User: The target is acylphosphatase from unclassified Elusimicrobiota: MVESCHIIFKGRVQGVGFRYTVMDIARTYPVKGFVRNLITGDVEVKVEGEKKIIEDFIKSIEKEMKRYIRKSEIDWGEYSGEFSKFEVRF

The starting nanobody, numbered sequentially along its chain: QVQLQESGGGLVQAGGSLRLSCAASGSTFSDYDMGWYRQAPGKLRELVAAIASSGRTFYADSVKGRFTISRDNAKNTVYLQMNSLKAEDTAVYYCNADLGSGGGFGAYWGQGTQVTVSS

Backbone model:
């Protein structure tokens, strides 16, 4: 079952290569969506794929960037189908 | 505000090399994540390489092993060394600066520099 997930990563997450780590991880999962820096200092991820795949994708990010992440706010939603790839947005 | 100016583009034979430079002015350069994007005619702009304020780098699969991004914070400049150039590398290359420490005003872009690779 494909789903949509919206994640806000909080902490010292900008300026440390976070978005590019997410891009590298996304290359190994069948997921689509985006990652971007928010003006609030947070990093936003929106990702679509199979639920278990998304869960593993998020765990990989948290493992790789654990020293930078203070909090991950995760909200699940319905698959939109709007993404053709995983990319950096602005 | 940050102003970005690319240079170093041009016509080069396949297999050749170019080094792009992007000079930044206005703001604290070391606080930004810097990147190179490219756009070929009829295609979407794509990320080529990026270097975070921390120094961590990223490369698109299509350029990994051939391109090297680096930054010189003393000169407020980011570089893209492009080796083993191929016809498919032909594009306008844009320098990008984006939020790296929070509190910025979004992304900044240069005007672009043309790279043309002849076979």

Expert: All structures and binding outcomes here are computational estimates, and none has been measured.

User: True or false: Tyr32His would boost the binder's affinity.

Expert: True, predicted affinity goes up, making this mutant the current lead. Neither residue at this CDR1 position steadily touches the target, so the effect may be indirect. Binder Asp33, Arg56 and Ser101 gain polar contacts with target Gly17, Glu64 and Gln14, respectively, while binder Leu99 loses its hydrogen bond to target Asn37.

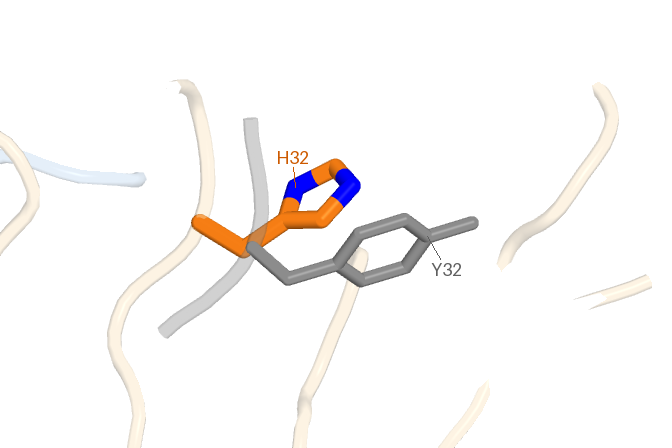
Tyr32His, with no target residue near enough to draw; close-ups show old side chains in gray, new ones in orange and target residues in blue. These views use one predicted model apiece and draw its polar contacts as dashes; the discussion ignores those that don't recur across predictions.

User: How does binding shift, if at all, with Phe58Tyr?

Expert: It is predicted to stay about level, so the current lead stands. Both rings at this CDR2 position rest against target Tyr20, Met23, Asp24 and Arg27. The added hydroxyl hydrogen-bonds to Arg27, without evident benefit.

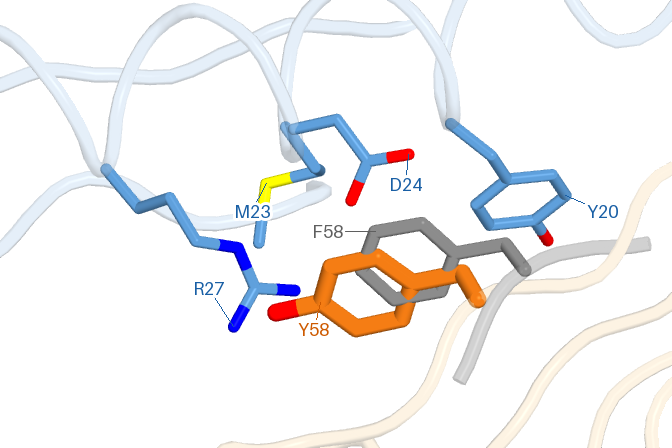
Phe58Tyr with target Tyr20, Met23, Asp24 and Arg27.

User: Consider Phe58Ile. Does it raise, lower or preserve binding?

Expert: It lowers predicted binding sharply. Isoleucine keeps target Tyr20 and Asp24 and picks up Thr21, but loses Met23 and Arg27. A branched hydrophobic group seems a poor substitute for a flat ring against this helix.

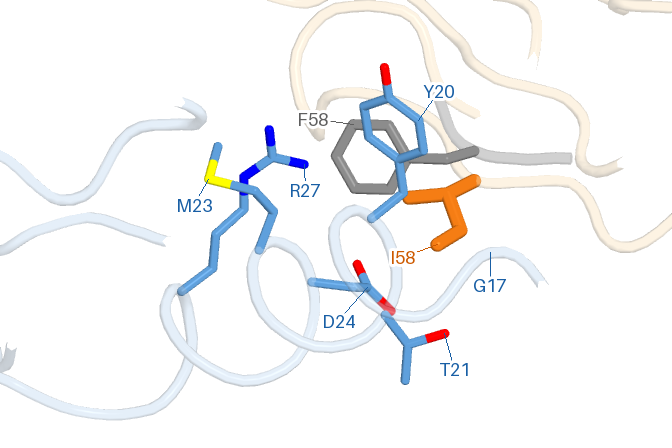
Phe58Ile with target Tyr20, Thr21, Met23, Asp24 and Arg27.

User: What's the verdict on Phe58Glu?

Expert: Unfavorable, with far weaker predicted binding. No reliable complex emerges, so the new contacts are unknown. The mutation probably sacrifices the ring's packing while placing a negative charge near target Asp24.

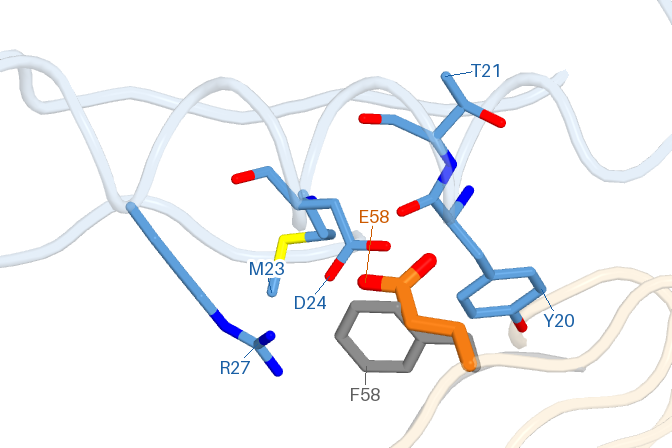
Phe58Glu overlaid on the earlier pose, with target Tyr20, Asp24 and Arg27.

User: Assume Phe58Asp is introduced. Is binding predicted to drop?

Expert: Yes, steeply, and again the binder cannot be placed with confidence. Nearby target Arg27 apparently cannot compensate an acid for the lost aromatic surface.

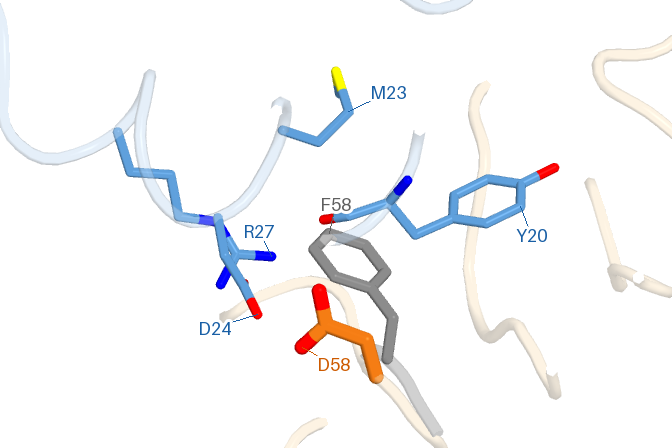
Phe58Asp overlaid on the earlier pose, with target Tyr20, Asp24 and Arg27.

User: Do Ser101Ala and Gly103Phe together reduce the binder's hold?

Expert: No, the predicted hold becomes firmer, and this mutant is now the current lead. In CDR3, Ala101 keeps serine's backbone hydrogen bond to target Gln14, while position 103 has no consistent contact before or after. Binder Asn96 loses packing against target Phe90. These contacts don't explain the gain, and neither mutation can be credited alone.

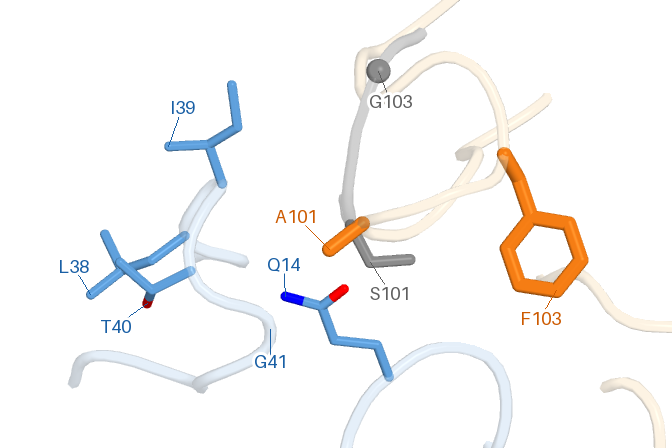
Ser101Ala and Gly103Phe with target Gln14, Leu38 and Ile39.

User: True or false: Arg56Met with Phe105Leu would boost affinity.

Expert: False; predicted affinity falls a long way. In CDR2, Met56 touches target Gly17 but cannot reproduce arginine's salt bridge to target Glu64. In CDR3, Leu105 retains target Leu38 and Ile39 but loses Asn37. Binder Tyr37 also loses its hydrogen bond to target Tyr20. Either mutation could be responsible.

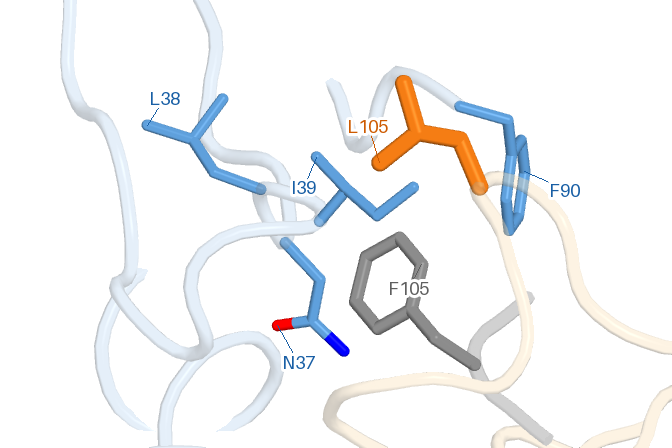
Phe105Leu, with the old binder overlaid on the new pose, beside target Asn37, Leu38 and Ile39.

User: How does binding shift with Ser53Pro plus Phe58Asp?

Expert: It shifts far downward in the prediction, leaving no trustworthy pose. In the current lead, CDR2's Ser53 hydrogen-bonds to target Gly15 through backbone and side chain, and Phe58 lies against target Gly17, Tyr20 and Thr21. Proline lacks a backbone NH to donate, but Phe58Asp is already damaging alone, so proline's share is unclear.

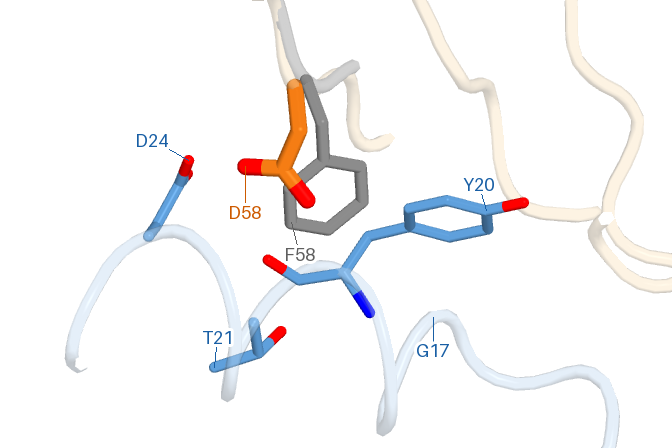
Phe58Asp overlaid on the earlier pose, with target Gly17, Tyr20 and Thr21.

User: Consider Asp33Asn. Does it raise, lower or preserve binding?

Expert: It lowers predicted binding greatly, with no dependable complex. Asp33 in CDR1 forms a salt bridge with target Arg19, hydrogen-bonds to the Gly17 backbone and touches Gly15 and Tyr20. Asparagine is similar in size but neutral, which suggests that the charge matters.

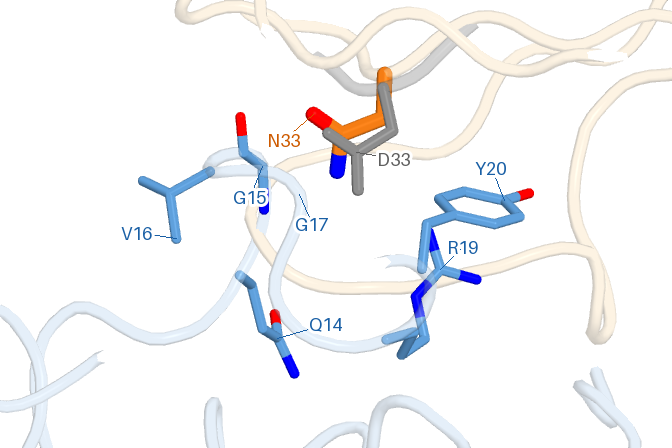
Asp33Asn overlaid on the earlier pose, with target Gly15, Gly17, Arg19 and Tyr20.

User: What's the verdict on Arg56Gly?

Expert: Unfavorable, with much weaker predicted binding. Glycine makes no lasting target contact, and binder Phe58 moves from target Gly17 and Thr21 toward Asp24 and Arg27. As with methionine, the salt bridge to target Glu64 disappears, a likely cause of the decline, though glycine may also loosen the loop.

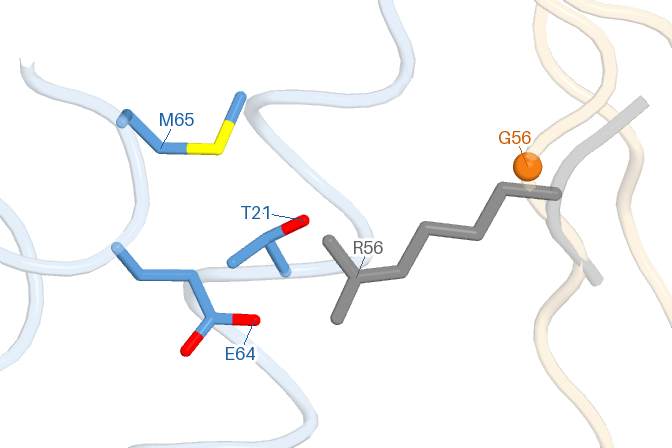
Arg56Gly with target Thr21, Glu64 and Met65.

User: Assume Asn96Asp is introduced. Is binding predicted to drop?

Expert: Yes, by a lot. At the base of CDR3, asparagine grazes target Tyr20 and Phe90, whereas aspartate grazes Arg19 and Tyr20. Binder Asp33 loses its salt bridge to Arg19, so the extra acid may disturb that pairing. New contacts from binder Arg56 to target Thr21 and Asp24 evidently don't compensate.

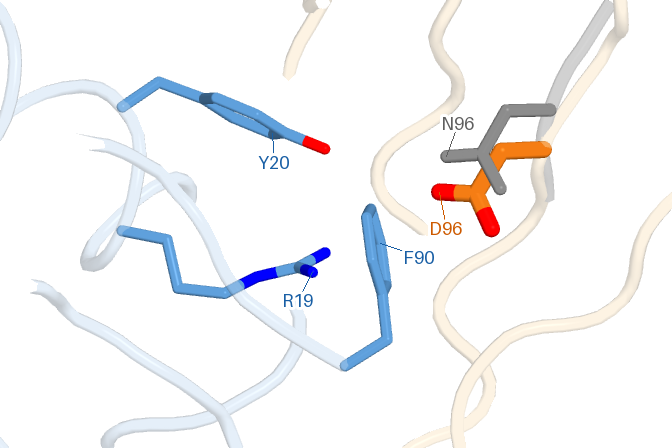
Asn96Asp with target Arg19, Tyr20 and Phe90.

User: Does Ser53Val with Phe105Trp reduce the binder's hold?

Expert: Yes, the modelled hold is greatly reduced, and the binder sits differently. Val53 touches target Gly15 without serine's hydrogen bonds. Trp105 keeps target Ile39 but loses Asn37 and Leu38. Extra bulk at either site might displace the binder, but their effects cannot be separated.

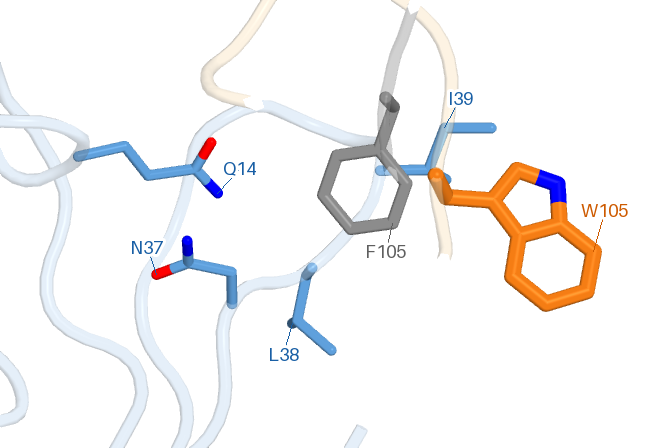
Phe105Trp with target Asn37, Leu38 and Ile39.

User: True or false: Phe58Met would boost affinity.

Expert: False; predicted affinity goes down. Methionine keeps target Tyr20 and reaches Asp24 but gives up Gly17 and Thr21. Binder Ala52 and Ser53 also lose packing with target Val16 and the backbone bond to Gly15, respectively. A flexible hydrophobic chain seems to replace the ring only partly.

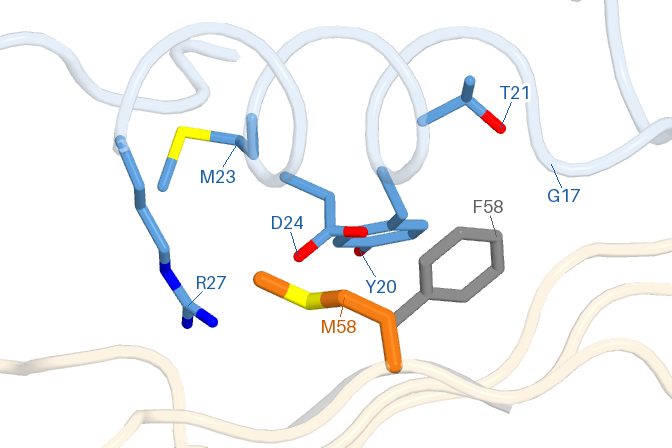
Phe58Met with target Gly17, Tyr20, Thr21 and Asp24.

User: How does binding shift with Asp33Ile plus Phe58Asn?

Expert: It is predicted to shift far downward, and no convincing complex forms. The mutant removes both the charge facing target Arg19 and the ring beside target Tyr20. Earlier single mutations suggest that either loss could be enough.

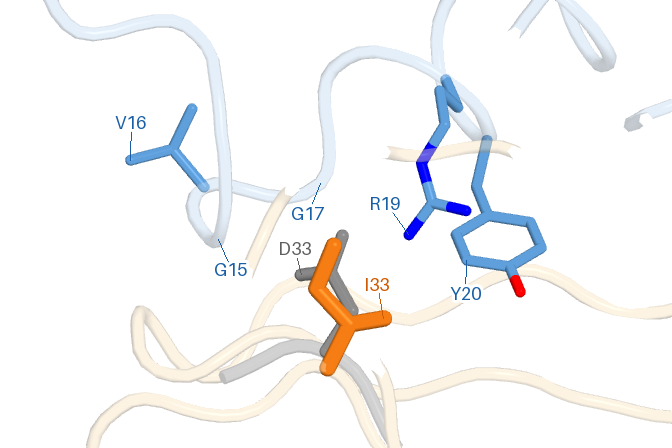
Asp33Ile overlaid on the earlier pose, with target Gly17, Arg19 and Tyr20.

User: Consider Ala101Val. Does it raise, lower or preserve binding?

Expert: It lowers predicted binding. Valine keeps the backbone bond to target Gln14 and adds packing against Ile39 and Gly41. However, binder Ala52, Ser53 and Phe58 lose contacts with target Val16, Gly15 and Gly17, respectively. The larger side chain may gain locally while nudging CDR2 out of place.

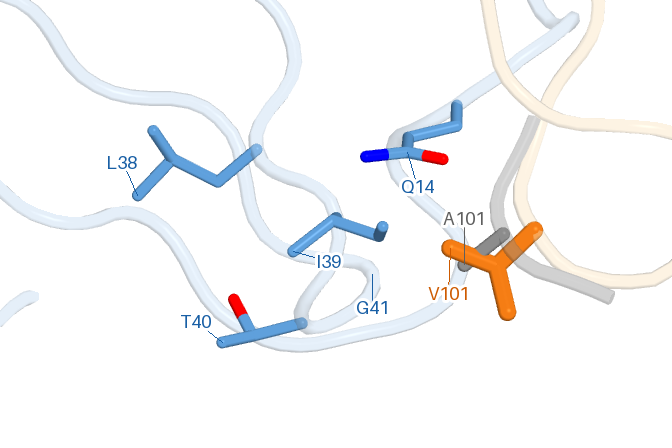
Ala101Val with target Gln14, Ile39 and Gly41.

User: What's the verdict on Ser54Thr?

Expert: Favorable: predicted binding improves, and this mutant becomes the current lead. Serine at this CDR2 position has no persistent contact, while threonine brushes target Val16 and Tyr68. Its methyl group may suit those hydrophobic neighbors, although the contact is faint.

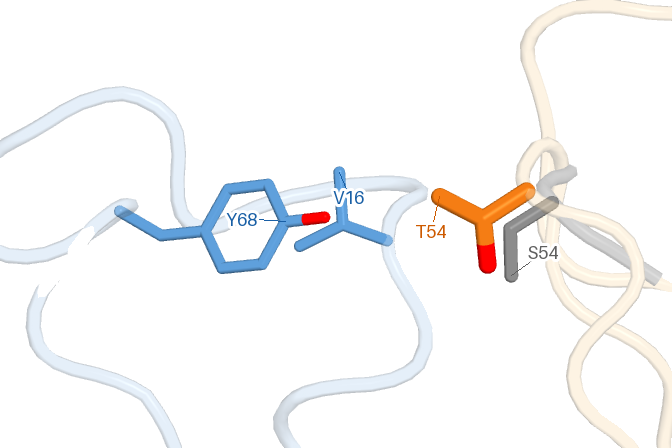
Ser54Thr with target Val16 and Tyr68.

User: Assume Ala107Leu is introduced. Is binding predicted to drop?

Expert: Yes, heavily. Both residues at this CDR3 position touch target Phe90, but with leucine, binder Tyr37, Ala52 and Ser53 lose contacts with target Tyr20, Val16 and Gly15, respectively. There seems to be too little room for leucine without unsettling the wider interface.

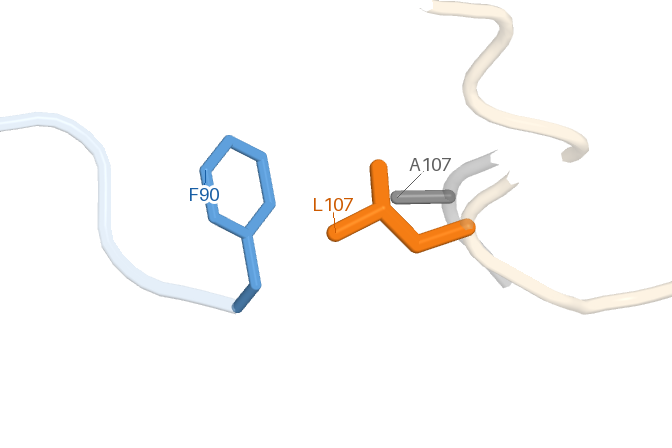
Ala107Leu with target Phe90.

User: Does Ser53Gly reduce the binder's hold?

Expert: No, the predicted hold becomes firmer, so this mutant takes over as the current lead. Glycine gives up the side-chain hydrogen bond to target Gly15 but keeps the backbone one. The hydroxyl thus appears dispensable, and glycine may let the loop settle more comfortably, though the contacts alone don't establish that.

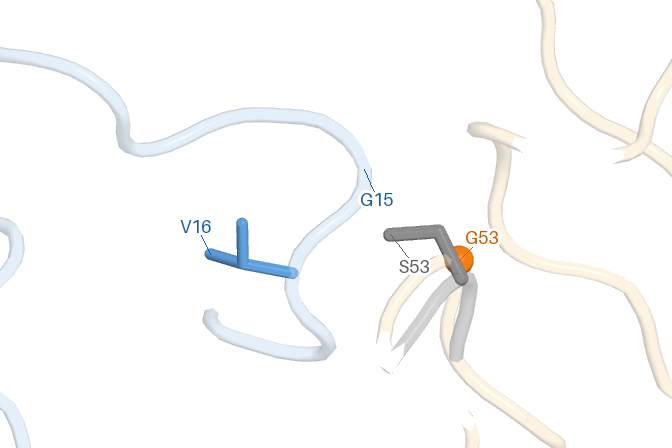
Ser53Gly with target Gly15 and Val16.

User: Which design is best overall?

Expert: The one carrying Tyr32His, Ser53Gly, Ser54Thr, Ser101Ala and Gly103Phe. It is predicted to bind far better than the starting nanobody, with a confidently modelled interface.

Its sequence is: QVQLQESGGGLVQAGGSLRLSCAASGSTFSDHDMGWYRQAPGKLRELVAAIAGTGRTFYADSVKGRFTISRDNAKNTVYLQMNSLKAEDTAVYYCNADLGAGFGFGAYWGQGTQVTVSS

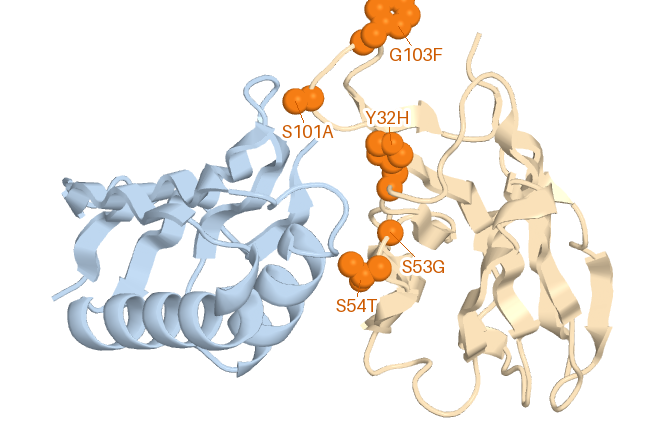
The final complex, with the target pale blue, the binder pale orange and side chains that differ from the start as orange spheres.

User: What does this target want from a binder?

Expert: The predictions favor an acid at binder position 33 for target Arg19, which binder Asp98 also pairs with, and arginine at 56 for target Glu64 and Thr21. They favor phenylalanine or tyrosine at 58 beside target Tyr20, which is also enclosed by the binder's framework Tyr37 and Leu47 and by Ala50.

Along the target's Gln14 to Val16 loop, they favor backbone hydrogen bonds from small residues, glycine at binder 53 and alanine at 101, with threonine at 54 against Val16. Target Phe90 is met by binder Tyr37, Asn96, Asp98, Ala107 and Trp109. Binder Phe105 covers target Asn37 to Ile39, although its replacements appear only in paired mutations. Binder His32 and Phe103 are retained without a direct interface role.

The predictions disfavor removing the charges at binder 33 or 56, losing the ring at 58, adding an acid at 96, and adding bulk at 101 or 107. A new local contact tends not to pay when CDR2 loses its fit against target Gly15 and Val16.